# Side-chain changes in a minibinder against a YbhB/YbcL family protein

The target is a YbhB/YbcL family Raf kinase inhibitor-like protein from Bacteroidota.

Target sequence: MLLSEKPTDFKALLVTSSAFDSGGVIPARFTCDGENINPPLQIQEIPWEAKSLVLMVEDPDAPGKMWLQWLVWNIPITHQIEENSVPGVEGANDFNKSTAYGGPCPPSGMHRYFFKVYALDILPDLVHGASKIQVEEAMQDHIIAYGELMGTYKRTPP

Starting binder sequence: PELWKAVWNKAEELVPLMTDEEAEEAIEAMAEILRNTDSGELPGEYTIFMMNKIMQGFLDERKAAR

In silico complex, binder last:
């Protein structure tokens, strides 16, 4: 066992969904093969100091870069993000200047989708449509907790 | 939807006409384009993503069949 145990100053958030288990298959209704709406998320163990949440949904199995499905900041402190909702201010994602949730839509094979939640001690002052880079710069040194939920999805080939 | 099927069909046509090395070069070139492009800056970015993954799929299947 290494002595370098805790990787950061962040506390751990618990992120789950009532729609799928951690590591489980994301139901089609939350993907491009269905209604293309965000799934519900449950967030526990939020530090009392937190002032806002940030949600990033990312596909690490895209070539060359992580594919950003959804970016939302200034989410009020909450234990529940409802399905088919806009819980905060939306940023630019990788779907041609879109800001709306883009569900899993892997062109081939099974992809992993990470629903990443950050608790911040600030309220970032960024306009709708801000880029991931702009949001990450605003978050720097203000992240006090982090958690993630991973789901998978595979489309049936044509 | 129609675009995904069109990209799939084109990759299915092209990969058999390429050597492993030619396919690998094309696949890496597409990954490099995506790696060097800010989100939303490249028209057809998702088309490139689709072609890369679908071609890799066909190449992997061909290699596994040997």
């Amino acid at each position: 066992m290494l002595l370098s145990e805790k990787p950061t100053d962040f506390k751990a958030l618990l992120v789950t969904s009532s729609a799928f288990d951690s590591g489980g298959v994301i139901p089609a209704r939350f993907t491009c093969d269905g209604e293309n709406i965000n799934p519900p998320l449950q967030i526990q163990e939020i530090p009392w100091e937190a002032k806002s949440l940030v949600l990033m949904v990312e596909d690490p199995d895209a070539p060359g870069k992580m594919w950003l499905q959804w970016l939302v900041w200034n989410i009020p402190i909450t234990h529940q993000i409802e399905e088919n909702s806009v819980p905060g201010v939306e940023g630019a994602n990788d779907f041609n200047k879109s800001t709306a949730y883009g569900g899993p839509c892997p062109p081939s094979g099974m992809h992993r989708y990470f629903f990443k939640v950050y608790a911040l001690d600030i309220l970032p002052d960024l306009v709708h449509g801000a880029s991931k880079i702009q949001v990450e710069e605003a978050m720097q040194d203000h992240i006090i907790a982090y958690g993630e939920l991973m789901g998978t999805y595979k489309r049936t080939p044509p | 939807p129609e675009l995904w099927k069109a990209v799939w069909n084109k990759a299915e046509e092209l990969v058999p006409l390429m050597t492993d090395e030619e396919a690998e070069e094309a696949i890496e070139a597409m990954a490099e384009i995506l790696r060097n492009t800010d989100s939303g800056e490249l028209p057809g970015e998702y088309t490139i993503f689709m072609m890369n993954k679908i071609m890799q799929g066909f190449l992997d299947e061909r290699k596994a069949a040997r």

Every structure and binding effect described here is predicted by computation, and none has been measured in a laboratory.

## Step 1: L34A

Problem: What happens when Leu34, in the binder's second helix, shrinks to alanine?

Solution: L34A is strongly disfavored by the calculation. Leu34 rests against the target's Pro63, and the alanine variant has no reliable predicted placement. A lone methyl group probably cannot cover that nonpolar ring. The starting design remains the running best.

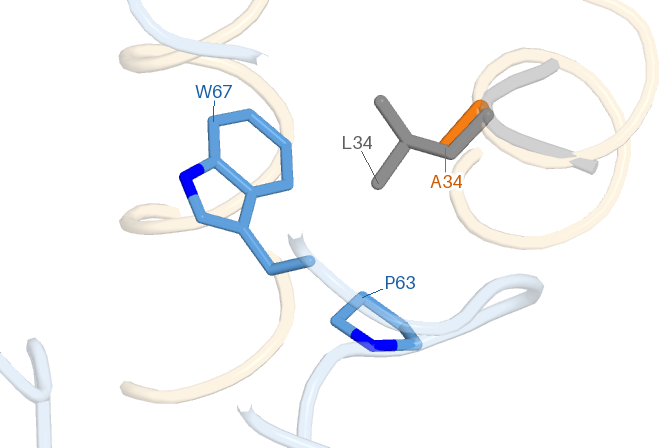
L34A is overlaid on the earlier design's pose, with the old side chain gray, the new one orange, and target Pro63 and Trp67 blue. The close-ups each come from a single predicted structure, whose polar contacts are dashed; the description keeps to bonds found in a majority of the models.

## Step 2: E45Y

Problem: How does tyrosine compare with Glu45 in the binder's third helix?

Solution: The calculation heavily disfavors E45Y, so it is dropped. Glu45 forms a salt bridge with target Lys65, though it also lies near the negative Asp94. With tyrosine, the model cannot position the binder with confidence, leaving it unclear whether lost charge or added bulk matters.

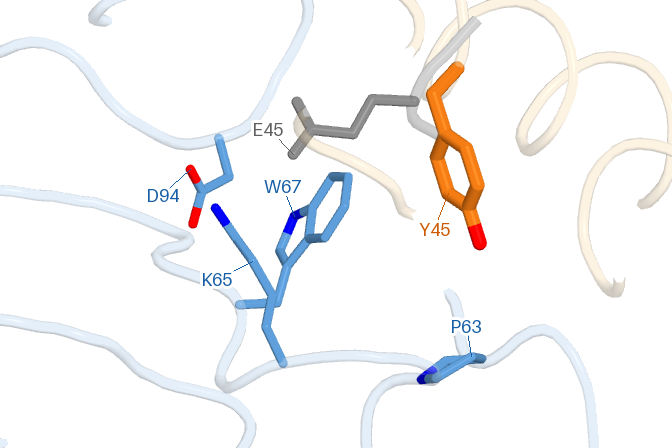
E45Y is shown with target Pro63, Lys65, Trp67 and Asp94.

## Step 3: K53D

Problem: What does reversing the charge at binder position 53, in the third helix, do?

Solution: K53D is strongly favored and becomes the running best. Lys53 hydrogen-bonds to the target's His111 and Asp61 backbone. Asp53 keeps a bond to His111 but trades Asp61 for the backbone of Ser108. A short hydrogen-bond acceptor seems to suit this spot better than a long, flexible donor.

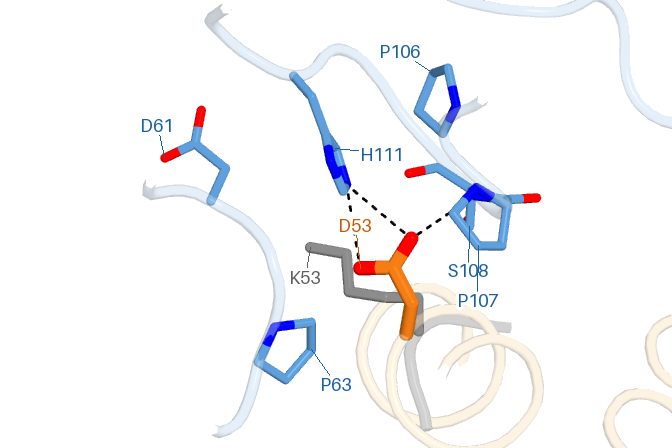
K53D appears among target Asp61, Pro63, Pro107, Ser108 and His111.

## Step 4: M50Q

Problem: How does glutamine fare in place of the binder's third-helix Met50?

Solution: M50Q is disfavored by a wide margin, and methionine stays. Met50 lies against target Pro107, whereas the variant yields no trustworthy complex. The two side chains are similar in length, so the likely cost is putting a polar amide against a nonpolar ring.

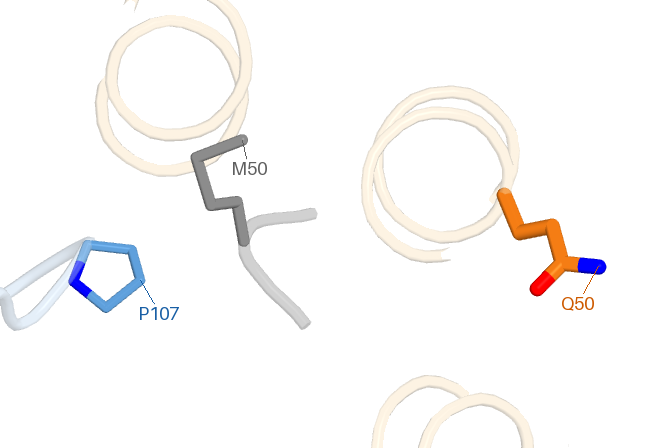
M50Q is overlaid on the earlier design's pose beside target Pro107.

## Step 5: W4I

Problem: What follows from replacing Trp4, in the binder's first helix, with isoleucine?

Solution: The calculation strongly disfavors W4I, so Trp4 remains. Tryptophan hydrogen-bonds to the target's Pro107 backbone and spreads across Arg155, Pro157 and Pro158. Isoleucine touches Pro107 and Arg155, but its side chain cannot donate that bond and misses the terminal prolines. Both losses plausibly contribute.

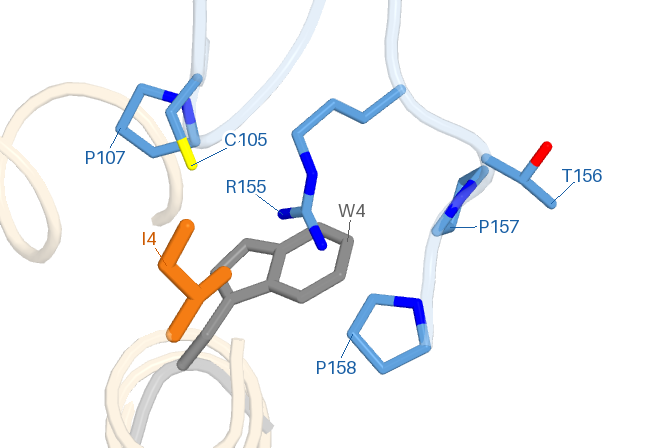
W4I is drawn with target Pro107, Arg155, Pro157 and Pro158.

## Step 6: F49T

Problem: How does the binder respond to threonine at Phe49, in its third helix?

Solution: F49T is disfavored and set aside. Phe49 nestles among target Ala62, Pro63, Trp67 and Pro107, while threonine reaches only Pro63 and Trp67. The smaller, more polar residue probably leaves this hydrophobic patch partly uncovered.

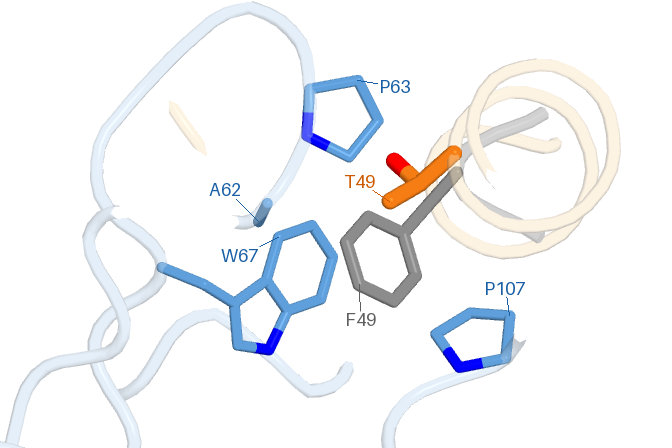
F49T is shown amid target Ala62, Pro63, Trp67 and Pro107.

## Step 7: A31K

Problem: What if Ala31, in the binder's second helix, becomes lysine?

Solution: The calculation favors A31K, which joins K53D in the running best. Alanine only grazes target Gly64, whereas lysine leans on Pro63. No salt bridge appears, so the benefit may come from the hydrocarbon stretch of lysine, which can act as a nonpolar surface.

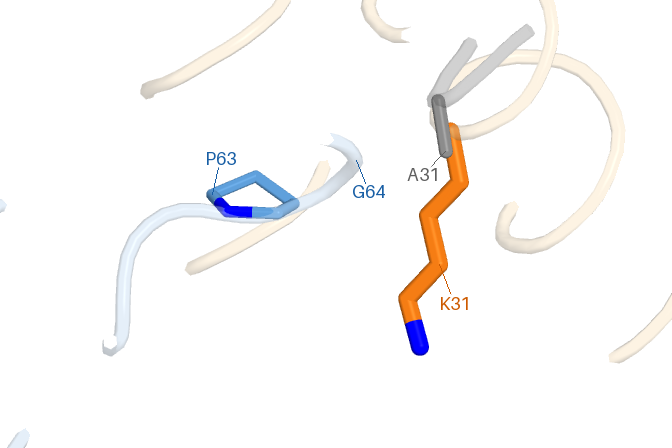
A31K appears beside target Pro63 and Gly64.

## Step 8: D53L

Problem: How does leucine compare with the binder's Asp53?

Solution: D53L is sharply disfavored, and aspartate is retained. Leucine touches target Pro63, Pro107 and His111 but gives up the hydrogen bonds to Ser108 and His111. The two residues branch alike, which suggests that polar bonding matters more here than shape.

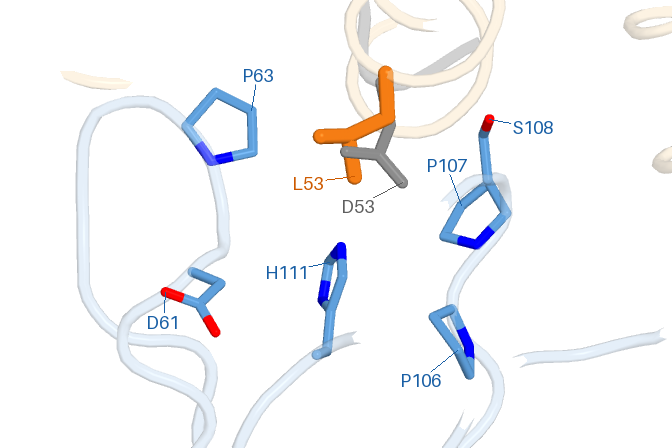
D53L is drawn with target Pro63, Pro107, Ser108 and His111.

## Step 9: N52L

Problem: What is the effect of leucine at Asn52, in the binder's third helix?

Solution: The calculation disfavors N52L, leaving the running best unchanged. Either residue meets target Pro63, but with leucine the binder's Leu34, Arg35 and Thr37 lose their respective contacts with target Pro63, Gly64 and Lys65. Despite some gains elsewhere, the bulkier residue may be nudging its neighbors off this loop.

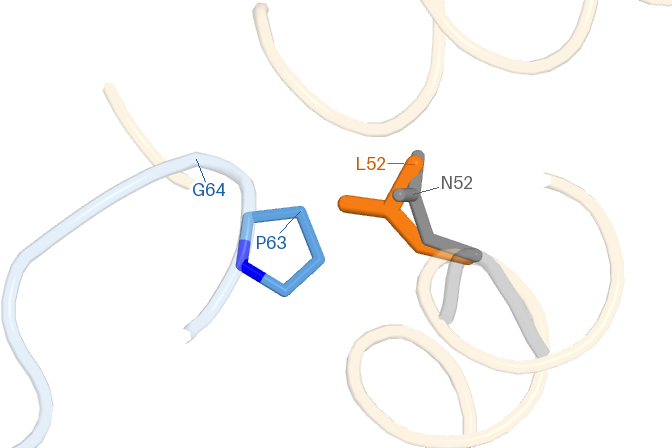
N52L is shown next to target Pro63 and Gly64.

## Step 10: N52A

Problem: What does alanine do at the same binder position?

Solution: N52A is favored and carried forward. Alanine still touches target Pro63. Meanwhile, binder Lys31 reaches target Gly64, binder Arg35 hydrogen-bonds to that glycine's backbone, and binder Asp53 regains Pro63. Together with the leucine result, this suggests that a small residue lets the target loop settle against the helices.

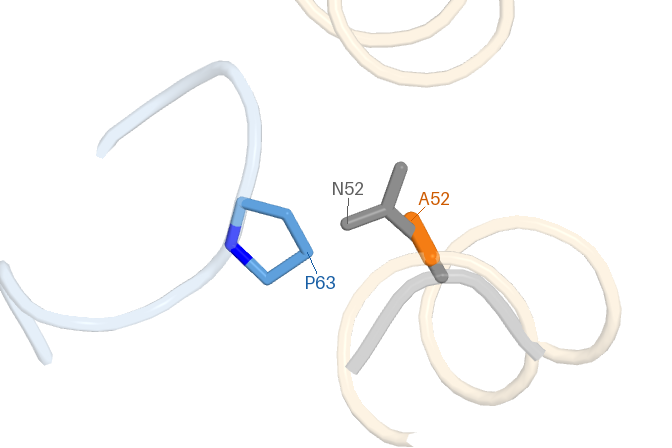
N52A appears alongside target Pro63.

## Step 11: Y46W+F49V+D53P

Problem: How do tryptophan at 46, valine at 49 and proline at 53 fare together in the binder's third helix?

Solution: Y46W+F49V+D53P is strongly disfavored and discarded. Trp46 keeps tyrosine's contacts with target Trp67 and Phe95 and adds a hydrogen bond to Asn96. However, Val49 retains only target Trp67, and Pro53 loses the bonds to Ser108 and His111. Proline may also distort the helix, but the effects cannot be separated.

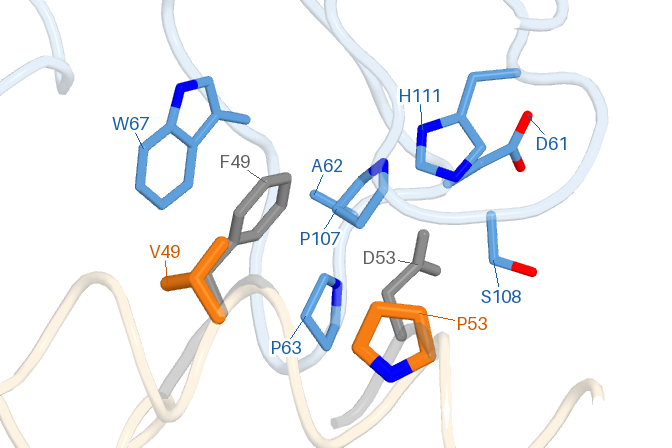
D53P and F49V are shown with target Pro63, Trp67, Pro107, Ser108 and His111.

## Step 12: W8T+E45V+F49I

Problem: What happens with threonine at 8 in the binder's first helix, plus valine at 45 and isoleucine at 49 in its third?

Solution: The calculation heavily disfavors W8T+E45V+F49I, and none is kept. In the running best, Trp8 touches target Ser108, Pro157 and Pro158, Glu45 pairs with target Lys65, and Phe49 fills its hydrophobic patch. The variant has no dependable docked arrangement. Losing two aromatic rings is a plausible cause, though no single change can be blamed.

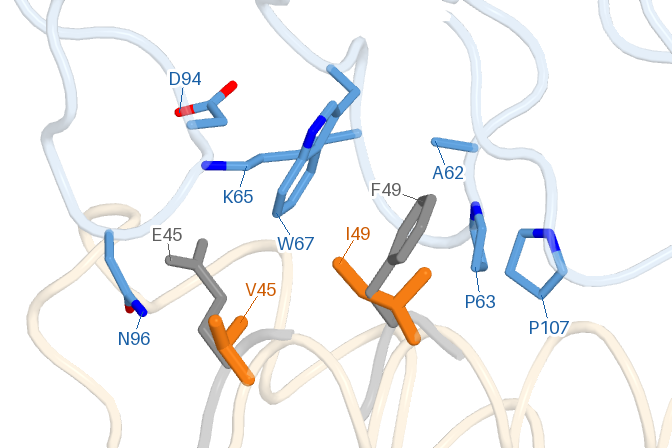
F49I and E45V are drawn with target Ala62, Pro63, Lys65, Trp67 and Pro107.

## Step 13: F49Y

Problem: What does adding a hydroxyl to the binder's Phe49 do?

Solution: F49Y is neither favored nor disfavored to any clear degree, so the running best keeps phenylalanine. Tyrosine meets the same target residues: Ala62, Pro63, Trp67 and Pro107. The shared ring appears to do the work, with the hydroxyl simply tolerated.

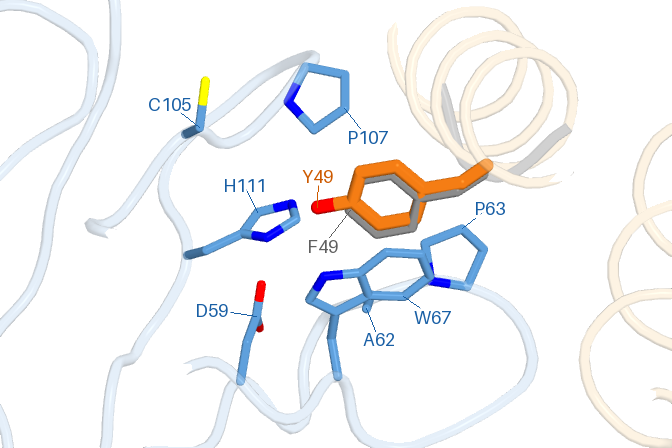
F49Y appears among target Asp59, Ala62, Pro63, Trp67 and Pro107.

## Step 14: W4L

Problem: How does leucine perform in place of the binder's Trp4?

Solution: W4L is strongly disfavored, and tryptophan stays. Leucine touches only target Pro107, losing the backbone hydrogen bond along with Arg155, Pro157 and Pro158. As with isoleucine, hydrophobicity alone seems a poor substitute for a broad ring bearing a hydrogen-bond donor.

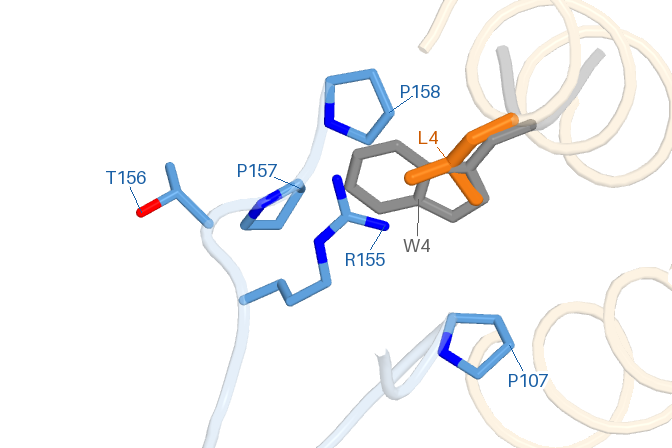
W4L is shown with target Pro107, Arg155, Pro157 and Pro158.

## Step 15: P1D+E45H+F49Y

Problem: What comes of aspartate at the binder's N-terminus, combined with histidine at 45 and tyrosine at 49?

Solution: The calculation favors P1D+E45H+F49Y, and all three enter the running best. Pro1 has no stable partner, whereas Asp1 forms a salt bridge with target Arg155, albeit near the negative Asp33. His45 gives up the bridge to target Lys65 but stays against Trp67, and Tyr49 preserves phenylalanine's contacts. Since F49Y alone is neutral, the gain may involve the other changes, but neither is tested separately.

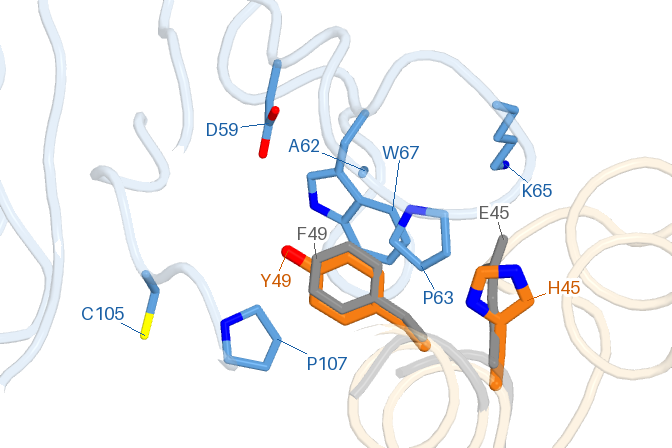
F49Y and E45H are drawn with target Ala62, Pro63, Lys65, Trp67 and Pro107.

## Step 16: I54V

Problem: What if Ile54, in the binder's third helix, is shortened to valine?

Solution: The calculation is essentially indifferent to I54V, so isoleucine remains. Both residues sit against target Pro107 and Ser108, suggesting that the extra carbon adds little.

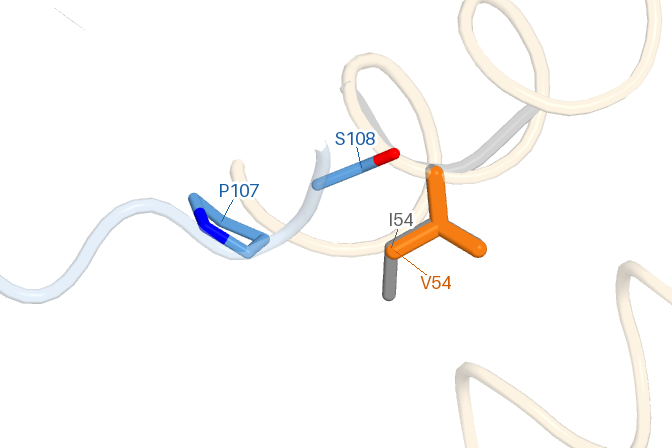
I54V appears beside target Pro107 and Ser108.

## Step 17: P16S+H45Y+D60E

Problem: How does serine at 16 in the binder's first helix combine with tyrosine at 45 and glutamate at 60 in its third?

Solution: P16S+H45Y+D60E comes out roughly level with the running best and is not adopted. Positions 16 and 60 make no lasting contact before or after, and Tyr45 touches target Trp67 as histidine does. Tyrosine is thus tolerated here, unlike in step 2. The surrounding sequence may matter, but the contacts do not explain the difference.

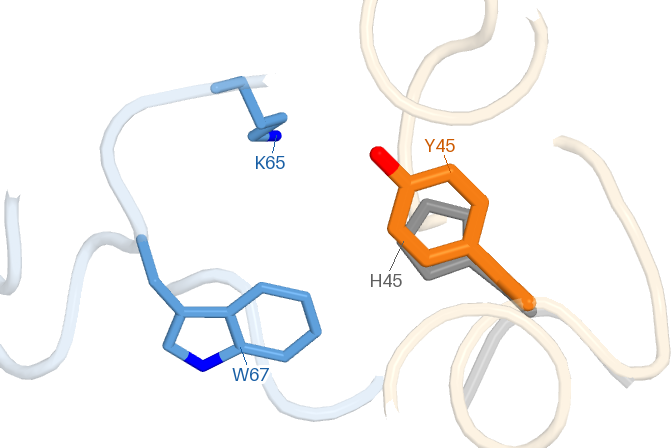
H45Y is shown with target Lys65 and Trp67.

## Step 18: W4Y+A52T+D53Q

Problem: What results from giving the binder tyrosine at 4, threonine at 52 and glutamine at 53?

Solution: W4Y+A52T+D53Q is strongly disfavored by the calculation and is dropped. Tyr4 keeps tryptophan's partners, and Thr52 still meets target Pro63. Gln53 bonds to target His111 but loses the Ser108 backbone. That loss could matter, as could the added bulk at 52 or the smaller ring at 4, and this step cannot tell them apart.

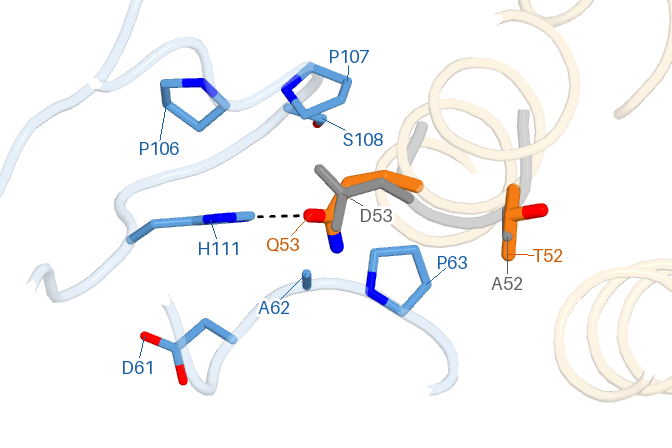
D53Q and A52T appear with target Pro63, Pro107, Ser108 and His111.

## The resulting design

The overall best is the design from step 15, carrying P1D+A31K+E45H+F49Y+N52A+K53D. The calculation strongly favors it over the start and models its interface with confidence.

Final binder sequence: DELWKAVWNKAEELVPLMTDEEAEEAIEAMKEILRNTDSGELPGHYTIYMMADIMQGFLDERKAAR

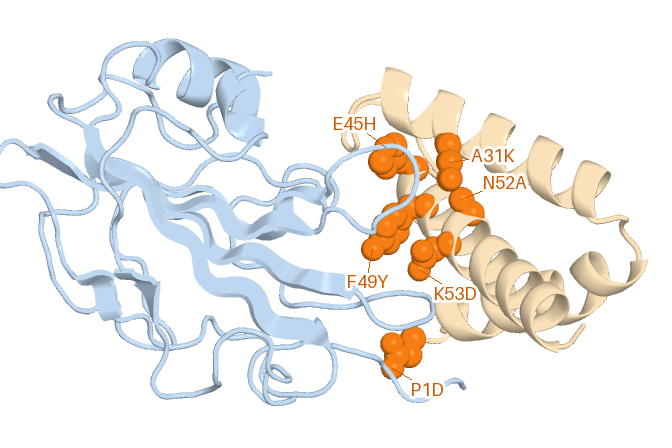
The whole final complex shows the target in pale blue and the binder in pale orange, with side chains that differ from the start as orange spheres.

## What this target wants from a binder

The predictions favor nonpolar cover for the target's loop prolines and Trp67, supported by well-placed hydrogen bonds. On the binder, that means tryptophan at 4, a phenylalanine or tyrosine ring at 49, leucine at 34 and methionine at 50. The clearest polar preference is aspartate at 53, which bonds to target His111 and the Ser108 backbone.

Around target Pro63, the calculation favors a long lysine at binder position 31 and a small alanine at 52. Position 54 accepts isoleucine or valine, while position 45 seems to depend on context. The binder's Asp1 and His45 are favored only as part of a combination, and its Trp8 and Tyr46 line the interface but are never changed alone.

The predictions argue against aliphatic replacements at 4, loss of the ring at 49, truncation at 34, a polar amide at 50, a bulky leucine at 52, and lysine or nonpolar residues at 53.